# Reading the interface of a minibinder for RimP

The target is ribosome maturation factor RimP, or possibly one domain of it, from an unclassified Candidatus Omnitrophota bacterium. The binder is an 89-residue miniprotein. Every structure and binding effect here is computed, not measured.

Target sequence: MLIEDSKKNKIREKIEGFLKSEGLSLVEFKLFLKGNSFTVRVIADYPKGGITINDCARLNKLIFSYLDEEKILGDDFVVEVLSPGIDRKLATKEDFLRVKNKIVALWLNTPVKGKQYWEGRLMDIEEKNLFIKDKIQLLKIPLDNIKFAKQKLEV

Starting design: MSERELTVDEQLERIRRRIEEARRRGATEVRIRLVAYDPDEGPYEKVITIPLDPKKEVPLYYRFVARRRPGKPPEIYGVEIEAEEEEER

Backbone model:
């Protein structure tokens, strides 16, 4: 079931306004029908990560009040606010900015220093490159050489 | 709370570590203490039990949920821990 694009864009724009006022960035927006209820799903975080439970609660109340007062989705809807999580696939520069100084795992399209898999602490992010440090060296990895990336928990 | 506010990802990291420790022990479930949200009372601690499948590691997420249903007052929940995003398959 598809929702009218103009309505979806209106909701997205309002939510982006709430996020901007809070210093947050929109990571992902979905609007879909689940059974007979619309679901608005918002994944948000600060540009450098660190969204809190209180941030999520505040954002959720803003979105809910907007939808409820304006009757945009009627009286049968769900608003979900999430962080990007710790298991999210890292693809964009913005994704990596949120996990700076965390351990990342990278699977590469072409080998760097003879390996296509690297784990290391994400030290810096430039326009086209990541810098990770494993136990002994700092590695420069082109962003376009990354096939798959995720955060890995320190033990 | 008078301490530094806990980030969502910090809570998820703690839960993941507890799950991994329990898996190493061969446990089939793990009890987790987390911060949930009540619409009237605000944040509170909650204990949940997560079943563990030794063959499957699933994404965890913290979902802050508000529901509007016909003929009912609005409901706001601070936590749902679920297997995340097998939905895109």
């Amino acid at each position: 079931m598809l929702i009218e694009d103009s309505k979806k864009n209106k909701i997205r724009e309002k939510i982006e306004g709430f996020l901007k006022s809070e210093g947050l960035s929109l990571v992902e927006f979905k609007l879909f029908l689940k059974g007979n209820s619309f679901t608005v799903r918002v994944i948000a975080d600060y540009p450098k990560g660190g969204i809190t439970i209180n941030d999520c609660a505040r954002l959720n109340k803003l979105i809910f009040s907007y939808l409820d007062e304006e009757k945009i989705l009627g009286d049968d809807f769900v608003v979900e606010v999430l962080s990007p999580g710790i298991d999210r696939k890292l693809a964009t520069k913005e994704d990596f900015l949120r996990v700076k100084n965390k351990i990342v795992a990278l699977w590469l399209n072409t080998p760097v220093k003879g390996k296509q898999y690297w784990e290391g602490r994400l030290m810096d992010i430039e326009e086209k490159n990541l810098f990770i440090k494993d136990k002994i060296q700092l590695l420069k990895i082109p962003l376009d050489n990354i096939k798959f990336a995720k955060q890995k928990l320190e033990v | 709370m008078s301490e530094r506010e806990l980030t969502v990802d910090e809570q998820l990291e703690r839960i993941r570590r507890r799950i991994e420790e329990a898996r190493r022990r061969g446990a089939t479930e793990v009890r987790i203490r987390l911060v949930a949200y009540d619409p009237d009372e605000g944040p509170y601690e909650k204990v949940i039990t997560i079943p563990l499948d030794p063959k499957k590691e699933v994404p965890l997420y913290y979902r802050f949920v508000a529901r509007r249903r016909p003929g009912k007052p609005p409901e706001i929940y601070g936590v749902e821990i679920e297997a995340e995003e097998e939905e895109e398959r």

The binder's first helix lies along target residues Ile51 to Ile53 and Ser83 to Asp87, reaching Leu153. Its third strand pairs with the target strand from Phe77 to Val81, beside a target helix bearing Cys56, Ala57, Asn60 and Phe64. Its charged tail lies near the target's Lys30 and Arg41.

Each mutant is built from, and compared with, the template: the best design so far. Mutated positions always belong to the binder.

## The first helix, the tail and the strands

What happens when arginine 16 goes to leucine and glutamate 87 to lysine?

The modelled interaction gets weaker. On the first helix, Leu16 still rests against target Ile86 and Leu153 but cannot keep the salt bridge to target Asp87. In the tail, Lys87 gives up the salt bridge to target Arg41, and the binder's Glu88 loses its own to target Lys30. These lost charge pairs may explain the decline, though neither mutation can be singled out.

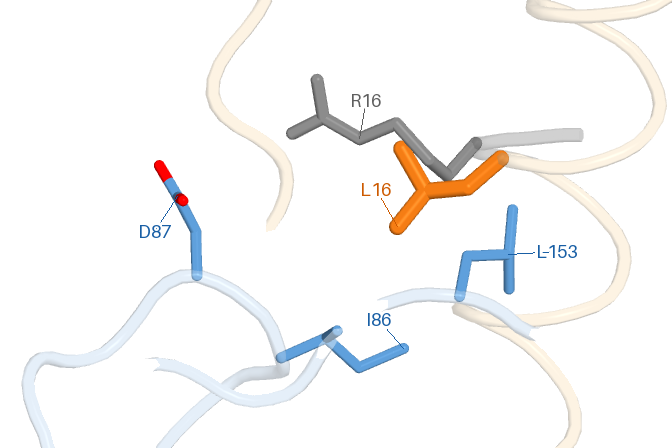
Arginine 16 to leucine beside target Ile86, Asp87 and Leu153, with the old side chain gray, the new one orange and target residues blue. In every panel, a dashed line is a polar contact in that particular model; the description keeps to bonds found in a majority of the models.

What about arginine 16 to tyrosine with arginine 68 to asparagine?

The modelled interaction stays about the same. Tyr16 leaves target Ile86 and Asp87 and lies against Leu153 and Val155. On the third strand, Asn68 loses the salt bridge to target Asp68, but keeps the backbone pairing with Phe77 and hydrogen bonds to the backbone of Asp75. The new contacts may offset the lost ones, or those salt bridges may contribute little.

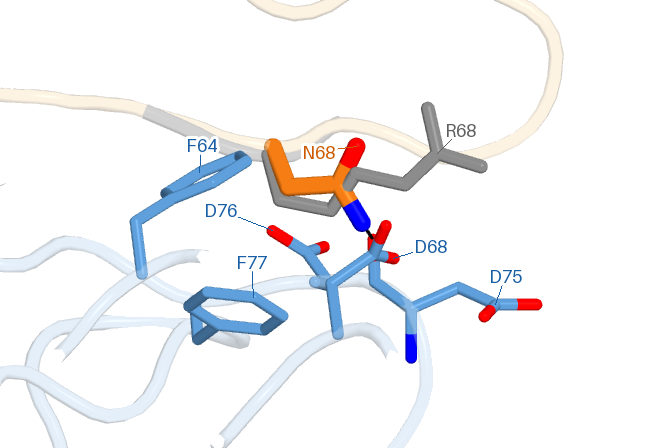
Arginine 68 to asparagine, with target Phe64, Asp68, Asp75, Asp76 and Phe77.

How does the design respond to proline 43 to isoleucine plus phenylalanine 64 to glutamine?

The modelled interaction gets stronger, and this mutant becomes the template. Pro43, on the second strand, had no lasting contact, whereas Ile43 reaches target Ile53. On the third strand, Gln64 keeps the old contacts with target Cys56 and Ala57 and the backbone pairing with Val81, and now also packs against Asn60 and Val81. Extra nonpolar cover for Ile53 could help, as could a more flexible side chain at 64, but the two effects are not separated.

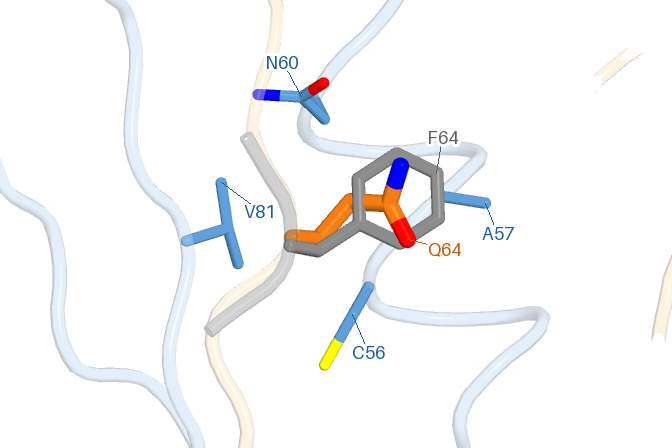
Phenylalanine 64 to glutamine, with target Cys56, Ala57, Asn60 and Val81.

## Around the target's Ile53

What does glutamate 80 to phenylalanine do on the fourth strand?

It strengthens the modelled interaction, so Phe80 joins Ile43 and Gln64 in the template. The glutamate only grazed target Ile53, while the phenylalanine packs against it. A nonpolar ring is probably a better neighbor for isoleucine than a carboxylate, which prefers to stay in water.

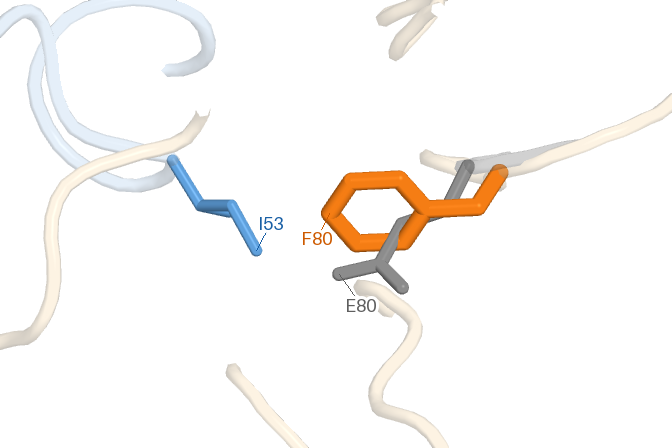
Glutamate 80 to phenylalanine, with target Ile53.

What follows from valine 8 to leucine, on the first helix?

The modelled interaction gets much weaker. Leu8 touches the same target residues as valine, Ile51, Thr52, Ile53 and Ser83, and keeps the backbone hydrogen bond to Ile51. Nearby, the binder's Leu12 loses contact with target Gly85. The contacts do not account for so large a drop, but the longer side chain may fit poorly in a snug site.

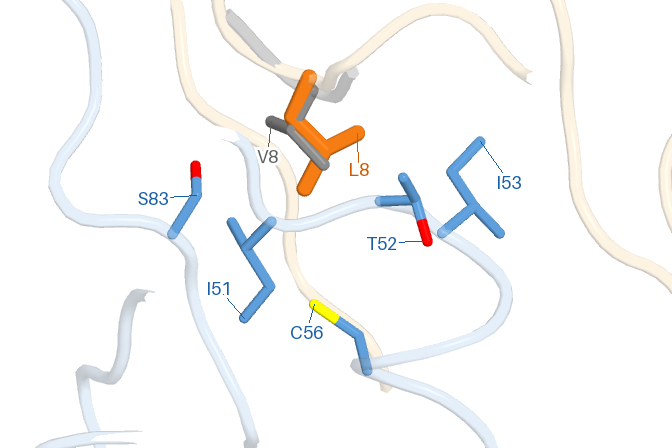
Valine 8 to leucine, with target Ile51, Thr52, Ile53, Cys56 and Ser83.

And valine 8 to threonine?

This leaves the modelled interaction essentially unchanged. Thr8 keeps the backbone bond to target Ile51, adds another hydrogen bond to that backbone, and still sits against Thr52, Ile53 and Ser83. Threonine has nearly valine's size and branching, so this result and the leucine one suggest that shape matters more here than greasiness.

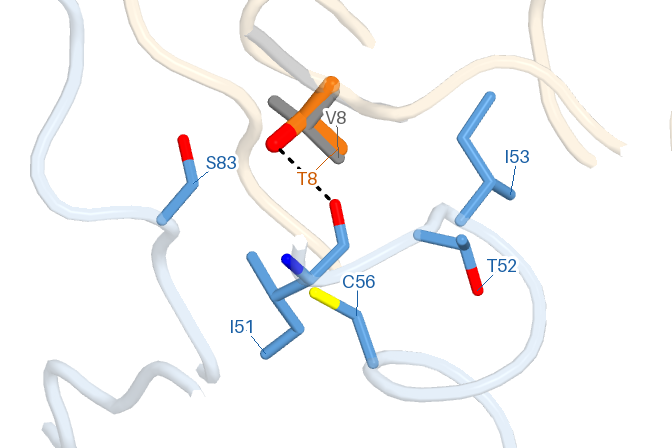
Valine 8 to threonine, with target Ile51, Thr52, Ile53, Cys56 and Ser83.

## The third strand's flanks and the tail

How does proline 70 to lysine fare, in the loop after the third strand?

The modelled interaction holds level. Proline lay against target Asp75 and Asp76, while lysine touches only Asp75 and makes a backbone hydrogen bond with it. No salt bridge appears, so placing a positive charge near these acids is not enough to create one.

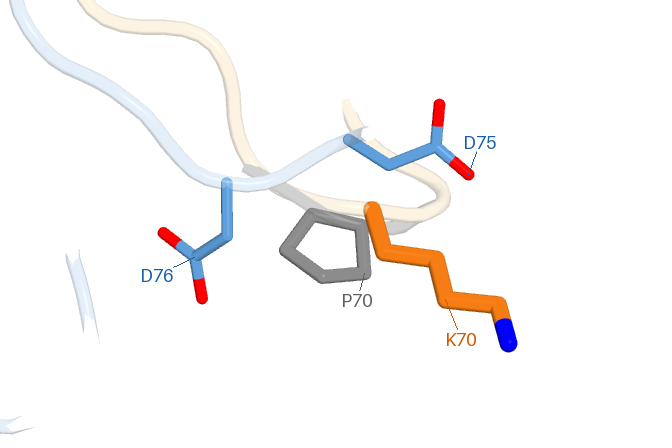
Proline 70 to lysine, with target Asp75 and Asp76.

What is the effect of glutamate 87 to aspartate?

There is no appreciable change in the modelled interaction. In this template Glu87 no longer has a stable contact with the target, and the aspartate finds none. Shortening an unengaged side chain while keeping its charge would be expected to do little.

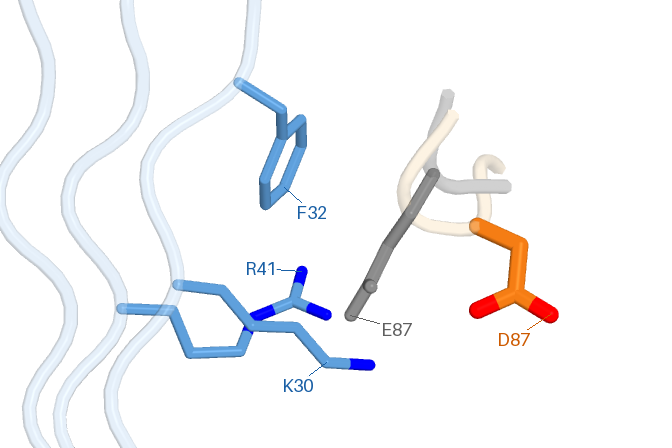
Glutamate 87 to aspartate, with target Lys30, Phe32 and Arg41.

What comes of tyrosine 61 to lysine together with arginine 63 to isoleucine?

The pair weakens the modelled interaction. Lys61, just before the third strand, still touches target Leu82. Ile63, within the strand, still lies against target Glu80 and Leu82, but the salt bridge to Glu80 is gone. Leaving that acid without its partner is a plausible cause, although losing the aromatic ring at 61 could also contribute.

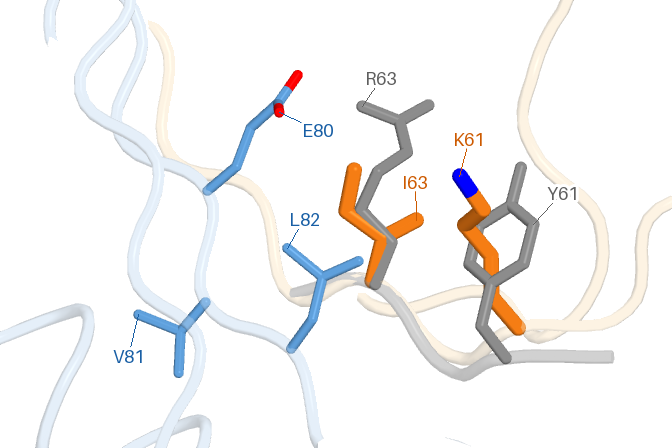
Tyrosine 61 to lysine and arginine 63 to isoleucine, with target Glu80, Val81 and Leu82.

## The N-terminal loop

What does glutamate 5 to serine bring?

The result is a weaker modelled interaction. Glu5 lies against target Thr52 and Asn54 and hydrogen bonds to both, including the backbone of Asn54 at the start of the target helix. The short, neutral serine keeps no regular contact.

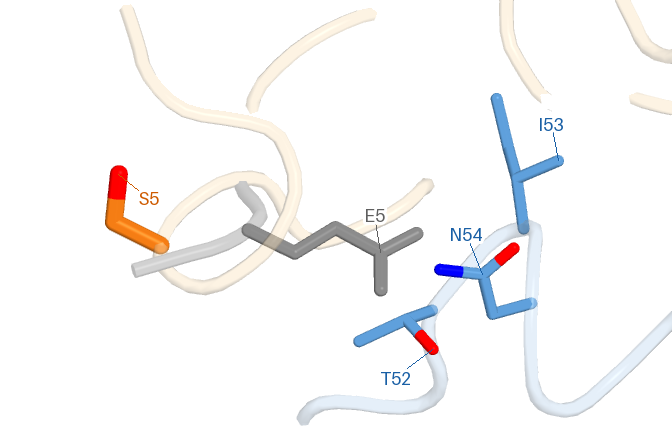
Glutamate 5 to serine, with target Thr52, Ile53 and Asn54.

And if glutamate 5 goes to aspartate?

The modelled interaction is about as strong as before. Yet Asp5 also loses the contacts with target Thr52 and Asn54, so those contacts cannot explain the difference from serine. The negative charge may be what counts, since the start of a helix generally favors a nearby acid.

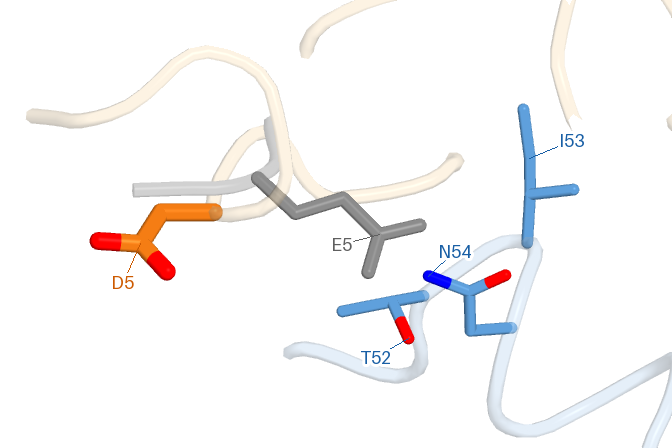
Glutamate 5 to aspartate, with target Thr52, Ile53 and Asn54.

## The start of the third strand and the chain ends

What results from tyrosine 62 to proline with arginine 89 to glutamate?

The modelled interaction becomes far weaker, and the binder can no longer be placed reliably. In the template, Tyr62 covers target Ile53 and Cys56, and the terminal Arg89 lies against target Lys30 and Phe32. Proline lacks a backbone NH and tends to disrupt strands, which makes it the likelier cause. Still, neither mutation is tested alone, and the new contacts are unknown.

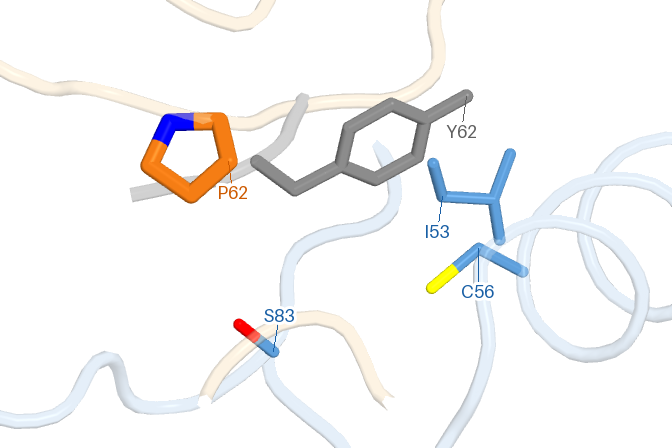
Tyrosine 62 to proline, with target Ile53, Cys56 and Ser83.

How does leucine 60 to glutamate turn out, in the loop before the third strand?

The modelled interaction weakens. Leucine only brushed target Gly85, Ile86 and Asp87. Glutamate packs against Gly85 and Asp87 and gains a backbone hydrogen bond with Ile86, but it brings its negative charge close to Asp87. That repulsion, perhaps with the binder's Leu12 losing target Gly85, may outweigh the added contacts.

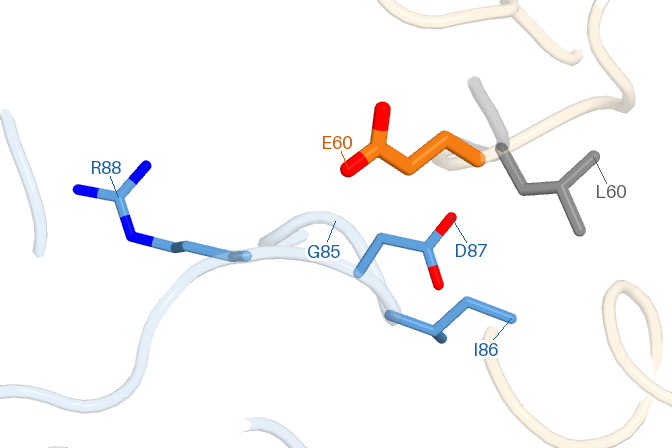
Leucine 60 to glutamate, with target Gly85, Ile86, Asp87 and Arg88.

Back in the N-terminal loop, what about glutamate 5 to lysine?

With lysine, the modelled interaction gets weaker. The hydrogen bonds to target Thr52 and Asn54 disappear, and the binder's Tyr37 slips off target Ile53. Serine, aspartate and lysine all lose glutamate's contacts, but only aspartate holds level, which supports a preference for negative charge.

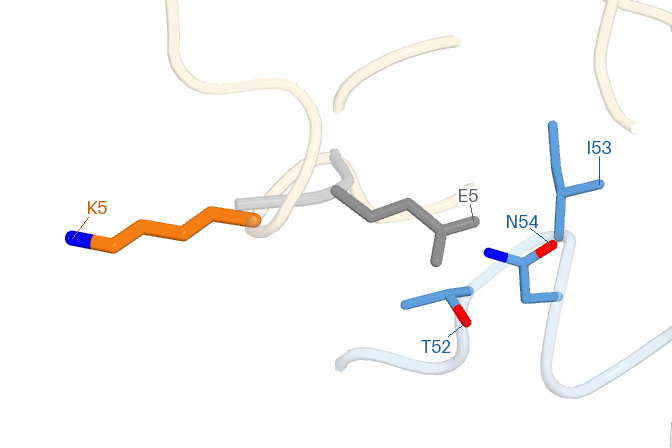
Glutamate 5 to lysine, with target Thr52, Ile53 and Asn54.

## The strands and the tail

What happens with phenylalanine 80 to histidine?

The modelled interaction loses strength. Phenylalanine packed against target Ile53, but the smaller, more polar histidine makes no consistent contact. Taken with the earlier glutamate, this suggests that the position needs nonpolar bulk, and that an aromatic ring alone is insufficient.

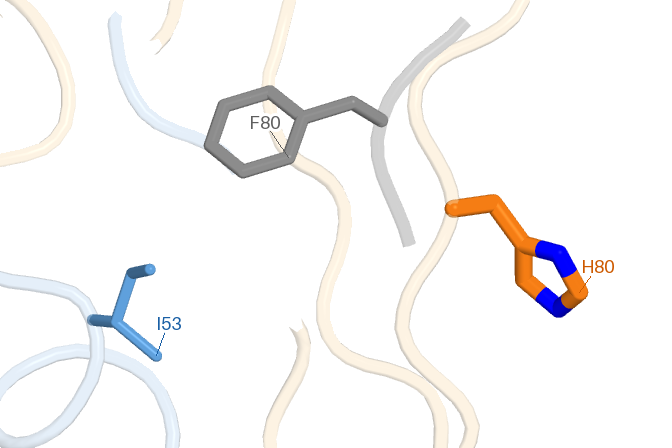
Phenylalanine 80 to histidine, with target Ile53.

What does glutamate 88 to tryptophan do in the tail?

It makes little difference to the modelled interaction. Glutamate scarcely reached target Phe32, whereas tryptophan spreads across Phe32, Lys34 and Arg41. The added contact brings no evident gain, perhaps because holding a flexible tail in place has its own cost.

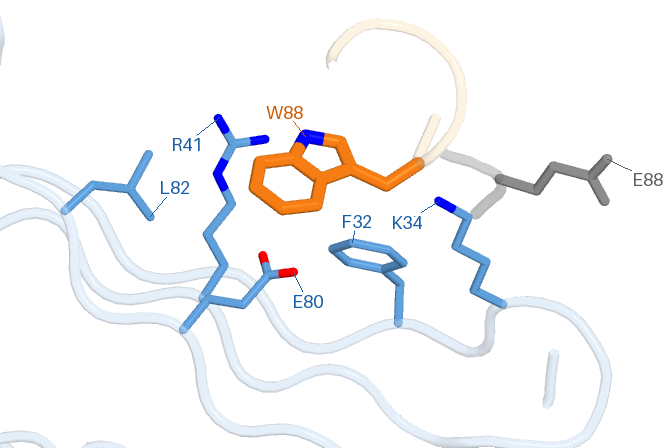
Glutamate 88 to tryptophan, with the old binder laid onto the new pose and target Phe32, Lys34, Arg41, Glu80 and Leu82 drawn.

How does arginine 68 to glutamine compare with the template?

The modelled interaction is much the same. Gln68 drops the salt bridge to target Asp68, but keeps the packing against Phe64, Asp75 and Phe77 and the backbone pairing with Phe77. As the asparagine mutant hinted, this salt bridge seems dispensable.

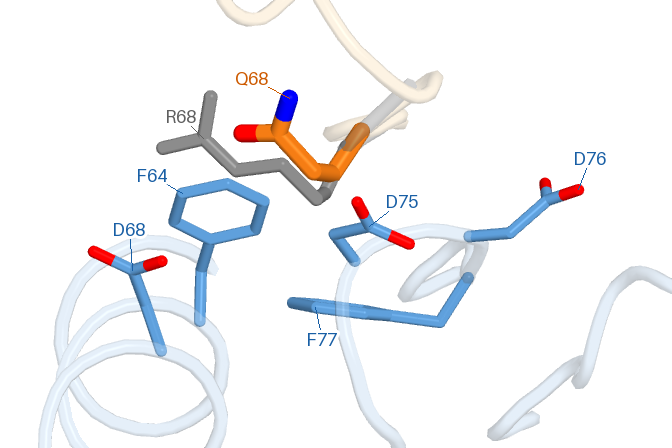
Arginine 68 to glutamine, with target Phe64, Asp68, Asp75, Asp76 and Phe77.

What about glutamine 64 to tryptophan with arginine 69 to lysine?

The modelled interaction gets much weaker. Trp64 keeps the backbone pairing with target Val81 but trades packing on that residue for Ile53. Meanwhile, the binder's Ile43 loses target Ile53, Tyr37 loses Ala57, and Leu12 loses Gly85. In the loop, Lys69 gains a salt bridge to target Asp76, where arginine merely skimmed Asp75. The bulky tryptophan probably displaces its neighbors, though the pairing of mutations leaves this unproven.

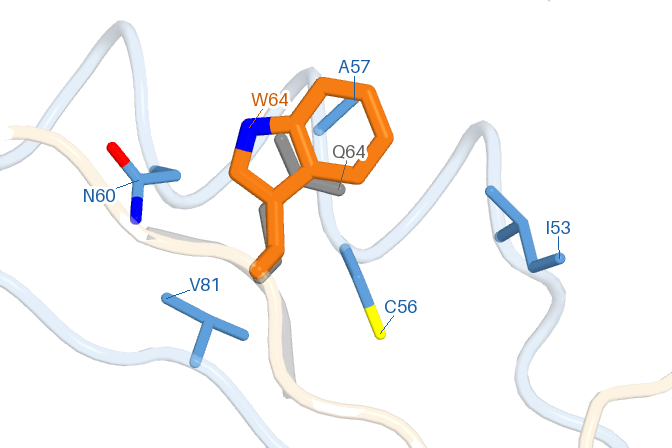
Glutamine 64 to tryptophan, with target Ile53, Cys56, Ala57, Asn60 and Val81.

## The whole interface

The best design carries proline 43 to isoleucine, phenylalanine 64 to glutamine and glutamate 80 to phenylalanine. Its modelled interaction is much stronger than the starting design's, and its interface is predicted with confidence.

Final design: MSERELTVDEQLERIRRRIEEARRRGATEVRIRLVAYDPDEGIYEKVITIPLDPKKEVPLYYRQVARRRPGKPPEIYGVFIEAEEEEER

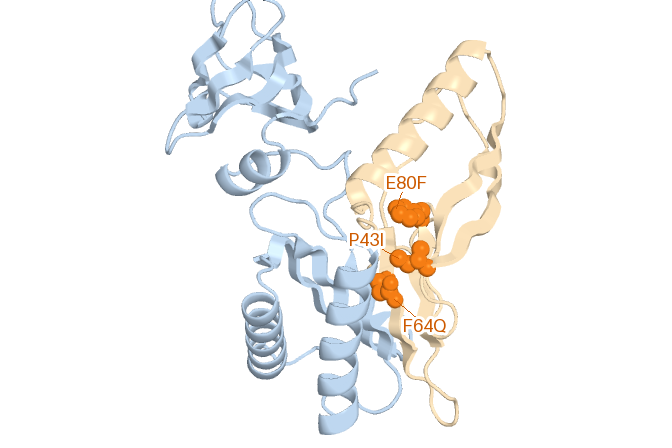
The whole final complex, with the target pale blue, the binder pale orange and the side chains that differ from the start as orange spheres.

The predictions favor nonpolar packing around target Ile53, supplied by the binder's Val8, Tyr37, Ile43, Tyr62 and Phe80. The clearest evidence is at position 80, where phenylalanine outperforms glutamate and histidine. Position 8 suits a small branched residue, valine or threonine, and leucine is best avoided.

They also favor an intact third strand paired with target Phe77, Val79 and Val81. With the caution due to paired mutations, that means glutamine over tryptophan at 64, no proline at 62, and keeping Tyr61 and Arg63 against target Leu82 and Glu80.

For charge, the predictions favor an acid at binder position 5 and disfavor one at 60, beside target Asp87. Binder positions 68, 70 and 88 tolerate the substitutions tried, and extra contact in the tail brings no predicted gain.